# Two Helices on a Strand-and-Loop Surface: Designing Against an L,D-Transpeptidase

## The surface and its first contacts

The surface covered by this binder is a greasy face of β-strands, edged by loops that offer small polar groups and exposed backbone. It belongs to an L,D-transpeptidase from Actinomycetota, possibly one domain of the full protein. Enzymes of this family cross-link peptidoglycan in bacterial cell walls. The binder is an 86-residue minibinder.

Target sequence: MARALAKALRTNRRQIATELIVREVKPRVTPANFGPVVIIFRGSNKLTLFDGPTVVQTFGVATGSSEYPTPLGNYSVATKQMNPWWIPPPDSDWAKDEEPVPPGPGNPLGTRWMGLTAPLVGIHGTPDAASIGYSRSHGCIRMRVPEAEWLFDRISVGTPVLIVSA

Starting binder sequence: SEEEFEQAMKEMIESFEDVYEELKEKHDVDEDDPEGLKELLFEMYRELFRRFARLPWSREELRRFLEELYRRMREFARERGVDFPD

Predicted complex (target, then binder):
């Protein structure tokens, strides 16, 4: 706890920092069974959590616009963060002039970030509930904040995430 | 196509032993350690999914893939003395 806070206080606002310290990353899934899989249906803007062949829950999500499409592919959860800072991607045309946003109301990531093995792509909450169900993001998968929190508690680093055109 | 789906399923099943041995060596797993073996089989499930889930499969094809992978993984585990009930 103290280490994460101290690191955040030392971070320069203009420095391109990836992620500030997450207080807790669940170490690994306790193997009562083979664990969850997430499938994201880009064309229909849906995210489904599976336990084996069983659908646990399906959510409406926002995915990337035609200009910034969410990349199809077979990925995994690479990182998880509670209450993240939003750090504008430095190499993006759409965000290079933006200021970092601290945790809290108005943060574009909401309260949970689930980064994927695809570069700069993740599943996260959004303060913009009106975008849900539409392809309006810059590539990330947006969820309603309570639904992102629900998903965050049920997946771990290494959980497979498949993004399909459907 | 159904033919492409069936071929992918066959390839996945034929890869079980190779994926198992690769991960066992990578992580230096002792097969006499039941907890280590369970973690290995869990990782194997994830790896087989990542390798063999095909795009642009339909939702139903993905569900059938997950069902078969899960069933076969349980059989593979039981052959090695590990029971995953459910």

In the starting model, helices 2 and 3 of the binder did most of the work. Binder F49, L55 and L62 lay against the target's strand residues, including V37, I39 and L162. Binder F42, Y45, Y70 and M73 surrounded target F34, on a neighboring loop. Binder R46 hydrogen-bonded to target S156 and nearby backbone. All structures here are models, and every gain, loss or tie described is a computed estimate, not a measurement.

## The end of helix 2 and the loops

The first step combined the binder mutations R50G, A53N and M73V. The variant was predicted to bind worse than the reference, which stayed in place. In the reference, R50 used its backbone to hydrogen-bond to target N74, A53 made only slight contact with N74 and L162, and M73 lay against F34. The variant could not be placed confidently, so its new contacts are unknown. Glycine's flexibility may have loosened the end of helix 2, but the mutations were not separated.

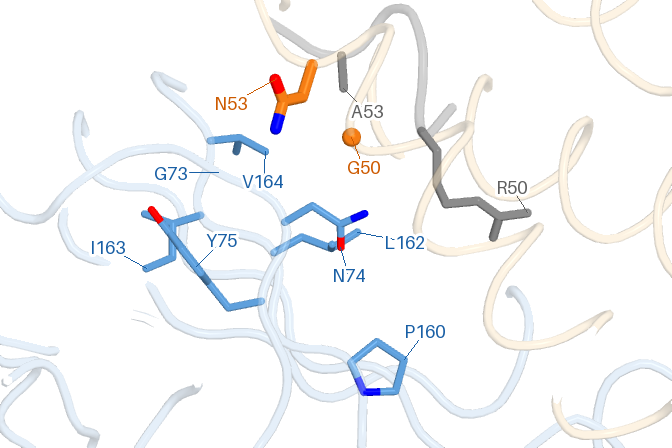
Binder mutations A53N and R50G, with old side chains in gray, new ones in orange and target residues including N74 and L162 in blue. Dashes in these pictures mark polar contacts in a single prediction; the description keeps to bonds found in a majority of the models.

The next step introduced D32S, L55P and F84L. This design was predicted to bind far better and became the new reference. P55 kept the contacts of L55 with target L72, G73 and L162, lost V164, and gained a backbone-to-backbone hydrogen bond with S165. L84 still touched F34 but not N33, while residue 32 had no steady contact before or after. Nearby, A53 now packed on L162 and hydrogen-bonded through its backbone to N74. Proline's rigidity may have suited this loop, though the gain belongs to the set.

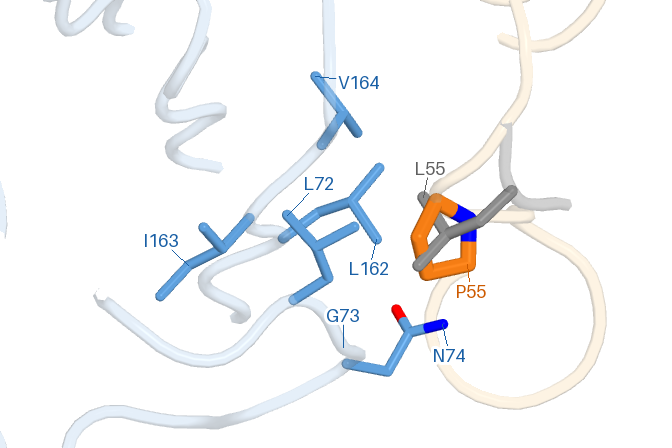
Binder mutation L55P beside target residues L72, G73, N74 and L162.

## Helices 2 and 3 across the strands

F49S, L66V and Y70Q were then made together. The result was predicted to bind far worse, and the reference was kept. F49 had filled a hydrophobic area formed by target V37, I39, P160 and L162; L66 had covered F50 and P53; and Y70 had lain along the loops while its side chain hydrogen-bonded to the backbone of A32. No reliable placement emerged for the variant. Serine is small and polar, a likely poor substitute for phenylalanine among those greasy residues.

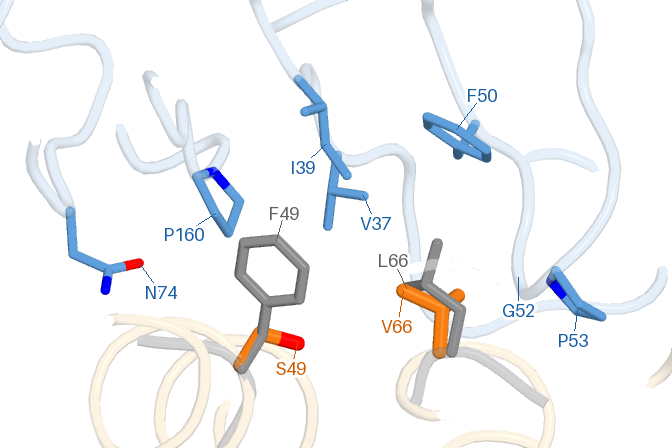
Binder mutations F49S and L66V laid onto the earlier design's pose, near target V37, I39, F50 and P160.

The following step paired L41I with E67Y. The pair was predicted to bind about as well as the reference, which was not replaced. I41 packed on target F34, where L41 had made only marginal contact, and Y67 stayed against P53 as E67 had. Elsewhere, R46 lost its hydrogen bonds to S156 and the backbone of G158. These gains and losses may have offset one another.

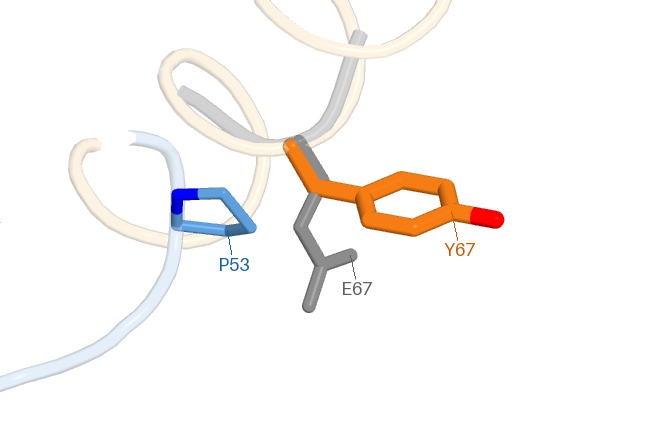
Binder mutation E67Y beside target P53.

Next came Y45N, L66R and M73A. This combination was predicted to bind far worse, leaving the reference unchanged. Y45 and M73 had both packed on target F34, and L66 on F50 and P53. The model gave no dependable position for the replacements. Placing arginine's charge where leucine had met hydrophobic residues was probably costly, although the other two mutations also removed bulk.

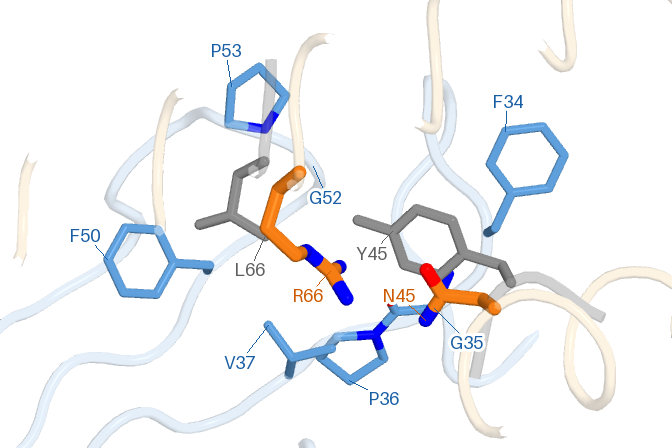
Binder mutations L66R and Y45N laid onto the earlier design's pose, near target F34, V37, F50 and P53.

F49Y and R50W were tried together. They were predicted to bind far worse, so the reference stood. R50 had hydrogen-bonded through its side chain to target S76 and the backbone of G158, and through its own backbone to N74. F49 had packed across V37, I39, P160 and L162. The variant's pose was too uncertain to show what replaced these contacts. Tryptophan lacks arginine's positive charge, which may have mattered in this polar corner.

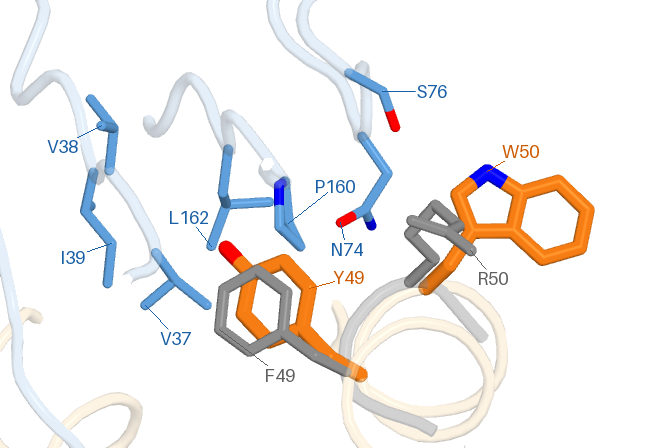
Binder mutations F49Y and R50W laid onto the earlier design's pose, near target V37, I39, N74 and S76.

## Around the F34 loop

F42N and Y45V changed two neighbors on helix 2. The variant was predicted to bind far worse and was set aside. F42 had packed on target V29 and F34, and Y45 on F34 as well. With no trustworthy pose, the new contacts cannot be read. Both replacements are smaller and neither is aromatic, so weaker cover over F34 is a reasonable inference.

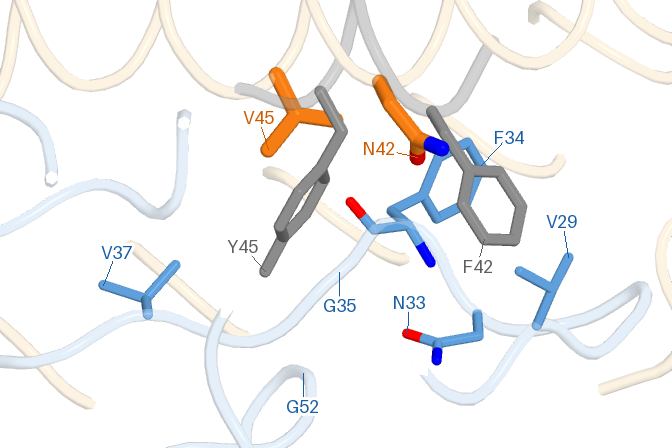
Binder mutations F42N and Y45V near target V29, F34 and V37.

The next step joined H27Y to A53G. It was predicted to bind far worse, and the reference was retained. H27, on helix 1, had no steady target contact. A53 had packed on target L162 and hydrogen-bonded through its backbone to N74. The variant had no clear placement. Glycine lacks alanine's methyl group and is more flexible, which may have unsettled the loop, but H27Y cannot be excluded as a cause.

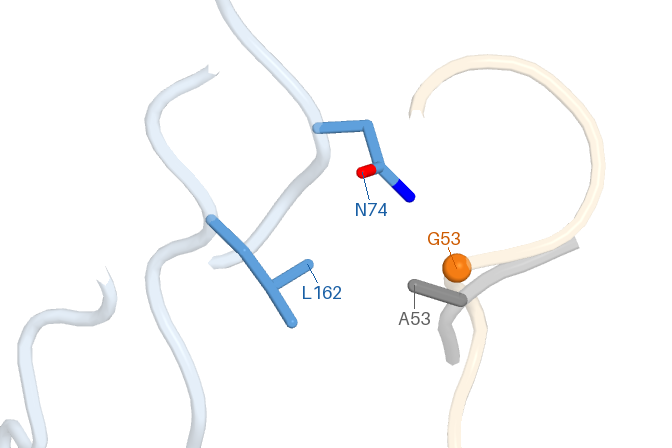
Binder mutation A53G laid onto the earlier design's pose, near target N74 and L162.

F42Q and Y70L followed. This pair was predicted to bind better and became the reference. Q42 still packed on target F34 and added a side-chain hydrogen bond to that residue's backbone, while giving up V29. L70 kept the packing of Y70 on N33, F34, G52 and P53 but lost the hydrogen bond to the backbone of A32. L41 now packed on F34, and L66 reached V37 and G52. Glutamine can combine packing with polar contact, a plausible advantage here; the separate effects remain unknown.

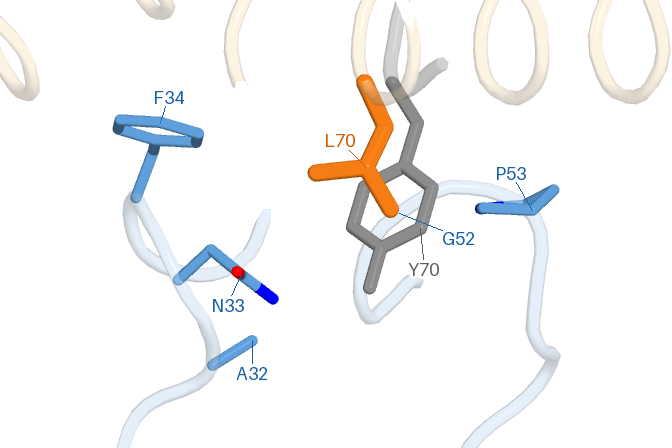
Binder mutation Y70L near target A32, N33, F34, G52 and P53.

## The strand face and its S165 edge

R46Y, F49Y and L62F were introduced as a set. The set was predicted to bind far worse than the new reference, which remained. Y46 kept P160 and gained G35 and a hydrogen bond to the backbone of P36, but lost R46's contacts with S156 and G158. Y49 no longer reached I39, whereas F62 added L162. P55 also lost its hydrogen bond with S165. Tyrosine's added hydroxyl may have fitted poorly at position 49, within a mostly hydrophobic area.

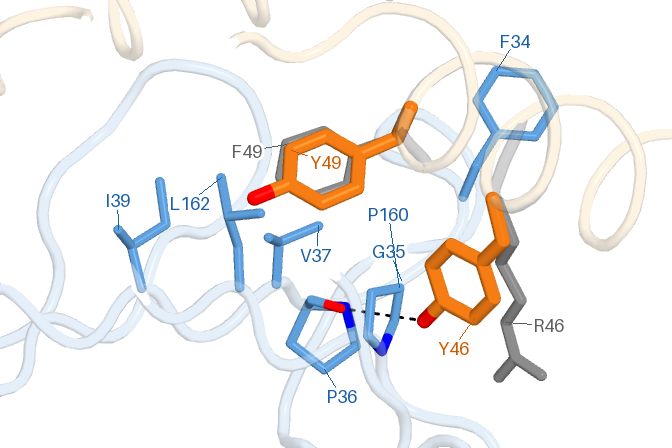
Binder mutations R46Y and F49Y, with the old binder laid onto the new pose, near target G35, P36, I39 and P160.

P55E and L66T came next. They were predicted to bind far worse, and the reference did not change. E55 touched target L72 and V164 but lost G73, L162 and the backbone hydrogen bond with S165. T66 kept G52 and gained a hydrogen bond to its backbone, yet gave up V37, F50 and P53. Both side chains are more polar than those they replaced, a likely disadvantage beside so much hydrophobic surface.

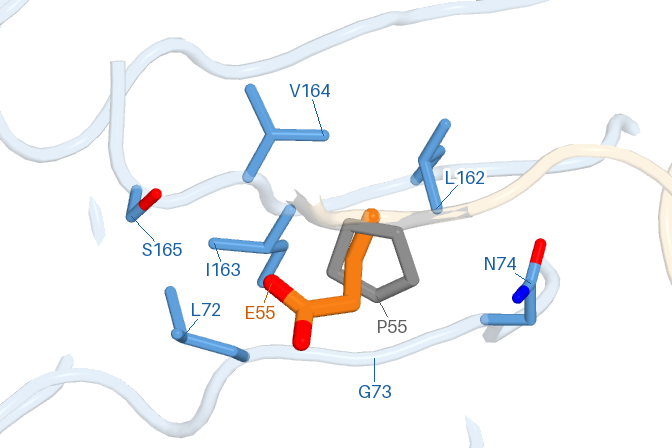
Binder mutation P55E near target L72, G73, L162, V164 and S165.

## Returning to F34

M73E and A77F altered the face of helix 3 that meets target F34. Together they were predicted to bind far worse, so the reference held. M73 and A77 had both packed on F34, and no firm pose was found for their replacements. A negative charge in place of methionine probably suited the aromatic ring poorly; the larger F77 may also have contributed.

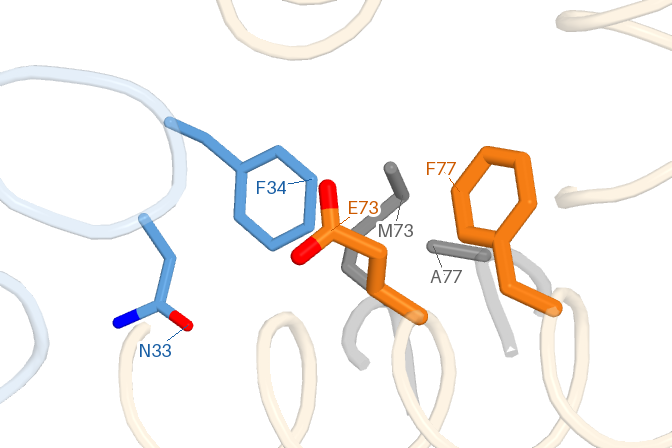
Binder mutations M73E and A77F laid onto the earlier design's pose, near target N33 and F34.

L41A, Y45A and R63A were then combined. The variant was predicted to bind far worse and was not carried forward. L41 and Y45 had packed on target F34, and R63 had only grazed P53. The binder settled in a different pose, with A45 against F41, A63 against N74 and A41 without steady contact. Alanine's small size may have left too little to hold the original arrangement.

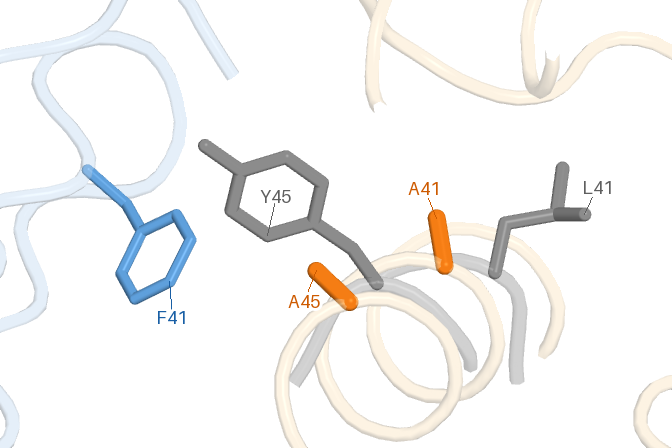
Binder mutations Y45A and L41A, with the old binder laid onto the new pose, near target F41.

L41F was next paired with R63D. The pair was predicted to bind far worse, and the reference was unchanged. L41 had packed on target F34, while R63 made only slight contact with P53. The variant lacked a confident placement, and the earlier contacts do not explain so large a drop.

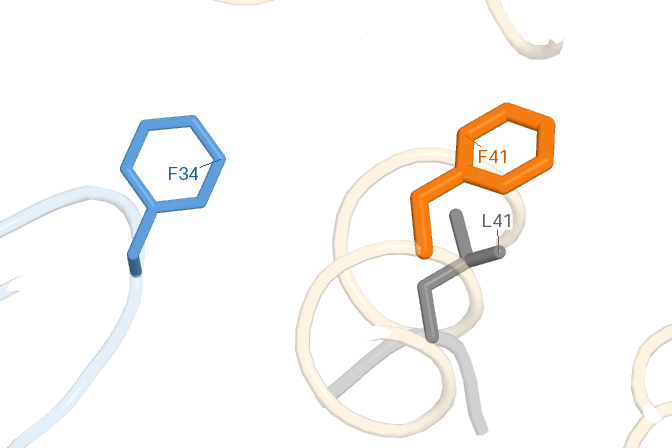
Binder mutation L41F near target F34.

## The hydrophobic strands

F49L and L66F were made together. The result was predicted to bind worse, and the reference stayed. L49 kept target V37 and P160 but lost I39 and L162. F66 reached I39 while losing F50, G52 and P53. The hydrogen bonds from R46 to S156 and from R50 to the backbone of G158 also disappeared. Leucine is smaller than phenylalanine and may have covered less of the strand face.

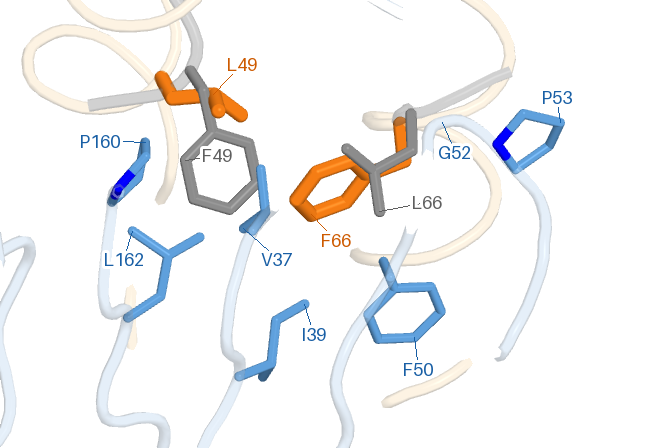
Binder mutations F49L and L66F near target V37, I39, F50, P53 and L162.

L41Y was combined with R59M. This variant was predicted to bind worse, leaving the reference in place. Y41 still packed on target F34, and M59 kept F41 while adding F50. However, L70 lost P53 and A77 lost F34. The direct contacts were maintained or extended, so they do not account for the decline.

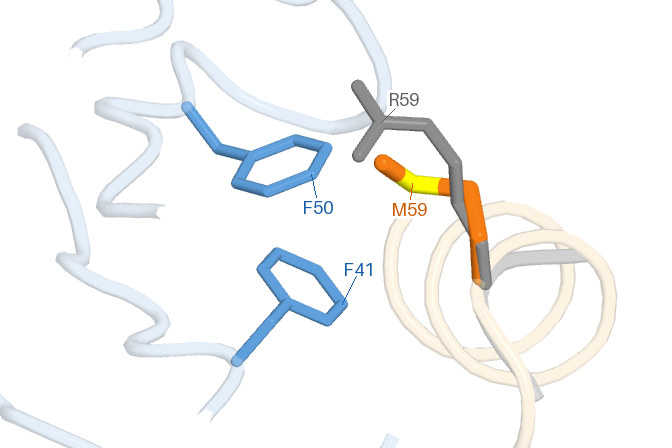
Binder mutation R59M, with the old binder laid onto the new pose, near target F41 and F50.

The last step joined F49L to R63D. It was predicted to bind far worse, and the reference was kept. L49 again held target V37 and P160 without I39 or L162, and D63 had no steady contact. R46 lost its hydrogen bond to S156, and L66 no longer reached V37. Reduced bulk at position 49 may have contributed, but the reversed charge at position 63 was not tested alone.

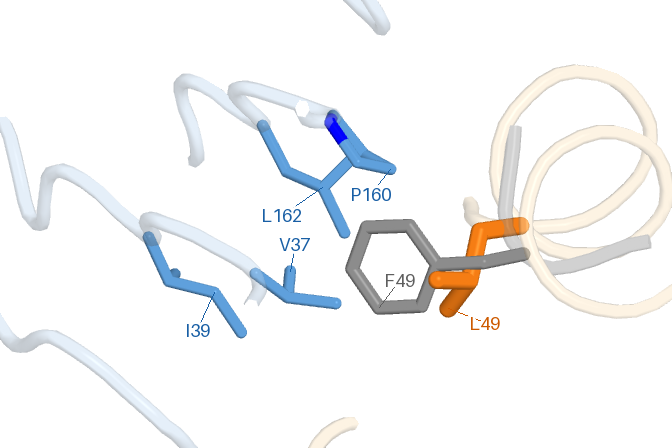
Binder mutation F49L near target V37, I39, P160 and L162.

## The final design

The best design was the one carrying D32S, L55P, F84L, F42Q and Y70L. It was predicted to bind far better than the starting binder, with a confidently modelled interface.

Final binder sequence: SEEEFEQAMKEMIESFEDVYEELKEKHDVDESDPEGLKELLQEMYRELFRRFARPPWSREELRRFLEELLRRMREFARERGVDLPD

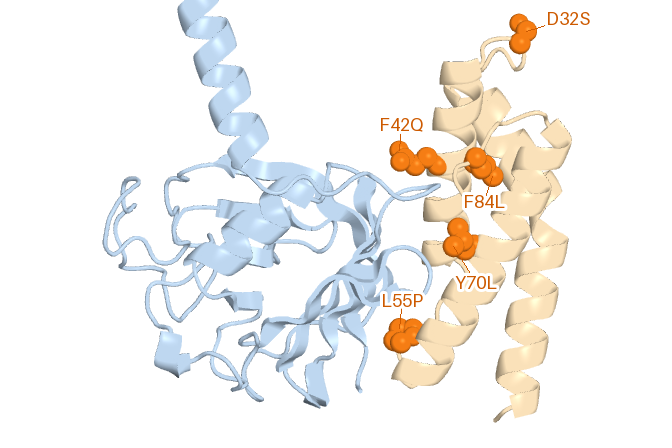
The whole final complex, with the target in pale blue, the binder in pale orange and side chains that differ from the start as orange spheres.

## What this surface asks of a binder

The predictions favor a large, purely hydrophobic side chain at binder position 49, over target V37, I39, P160 and L162. Phenylalanine was retained there; serine, tyrosine and leucine all appeared in weaker combinations. Leucine at 66 also looks well suited, since smaller, charged, polar and aromatic replacements all accompanied losses.

Around target F34, the predictions favor keeping Y45 and M73, with glutamine at 42 and leucine at 70. L41 tolerated isoleucine in a neutral pair, whereas alanine, phenylalanine and tyrosine occurred in weaker sets. At the polar edge, R46 and R50 are worth preserving for their modelled hydrogen bonds to S156, S76 and the backbone of G158.

In the connecting loop, proline at 55 and alanine at 53 are the favored choices. Glutamate at 55, and asparagine or glycine at 53, are better avoided. R63 also merits caution: its contact was slight, yet every set that changed it was predicted to do far worse. Because mutations were always made in combination, these are preferences to test one at a time, not proven rules.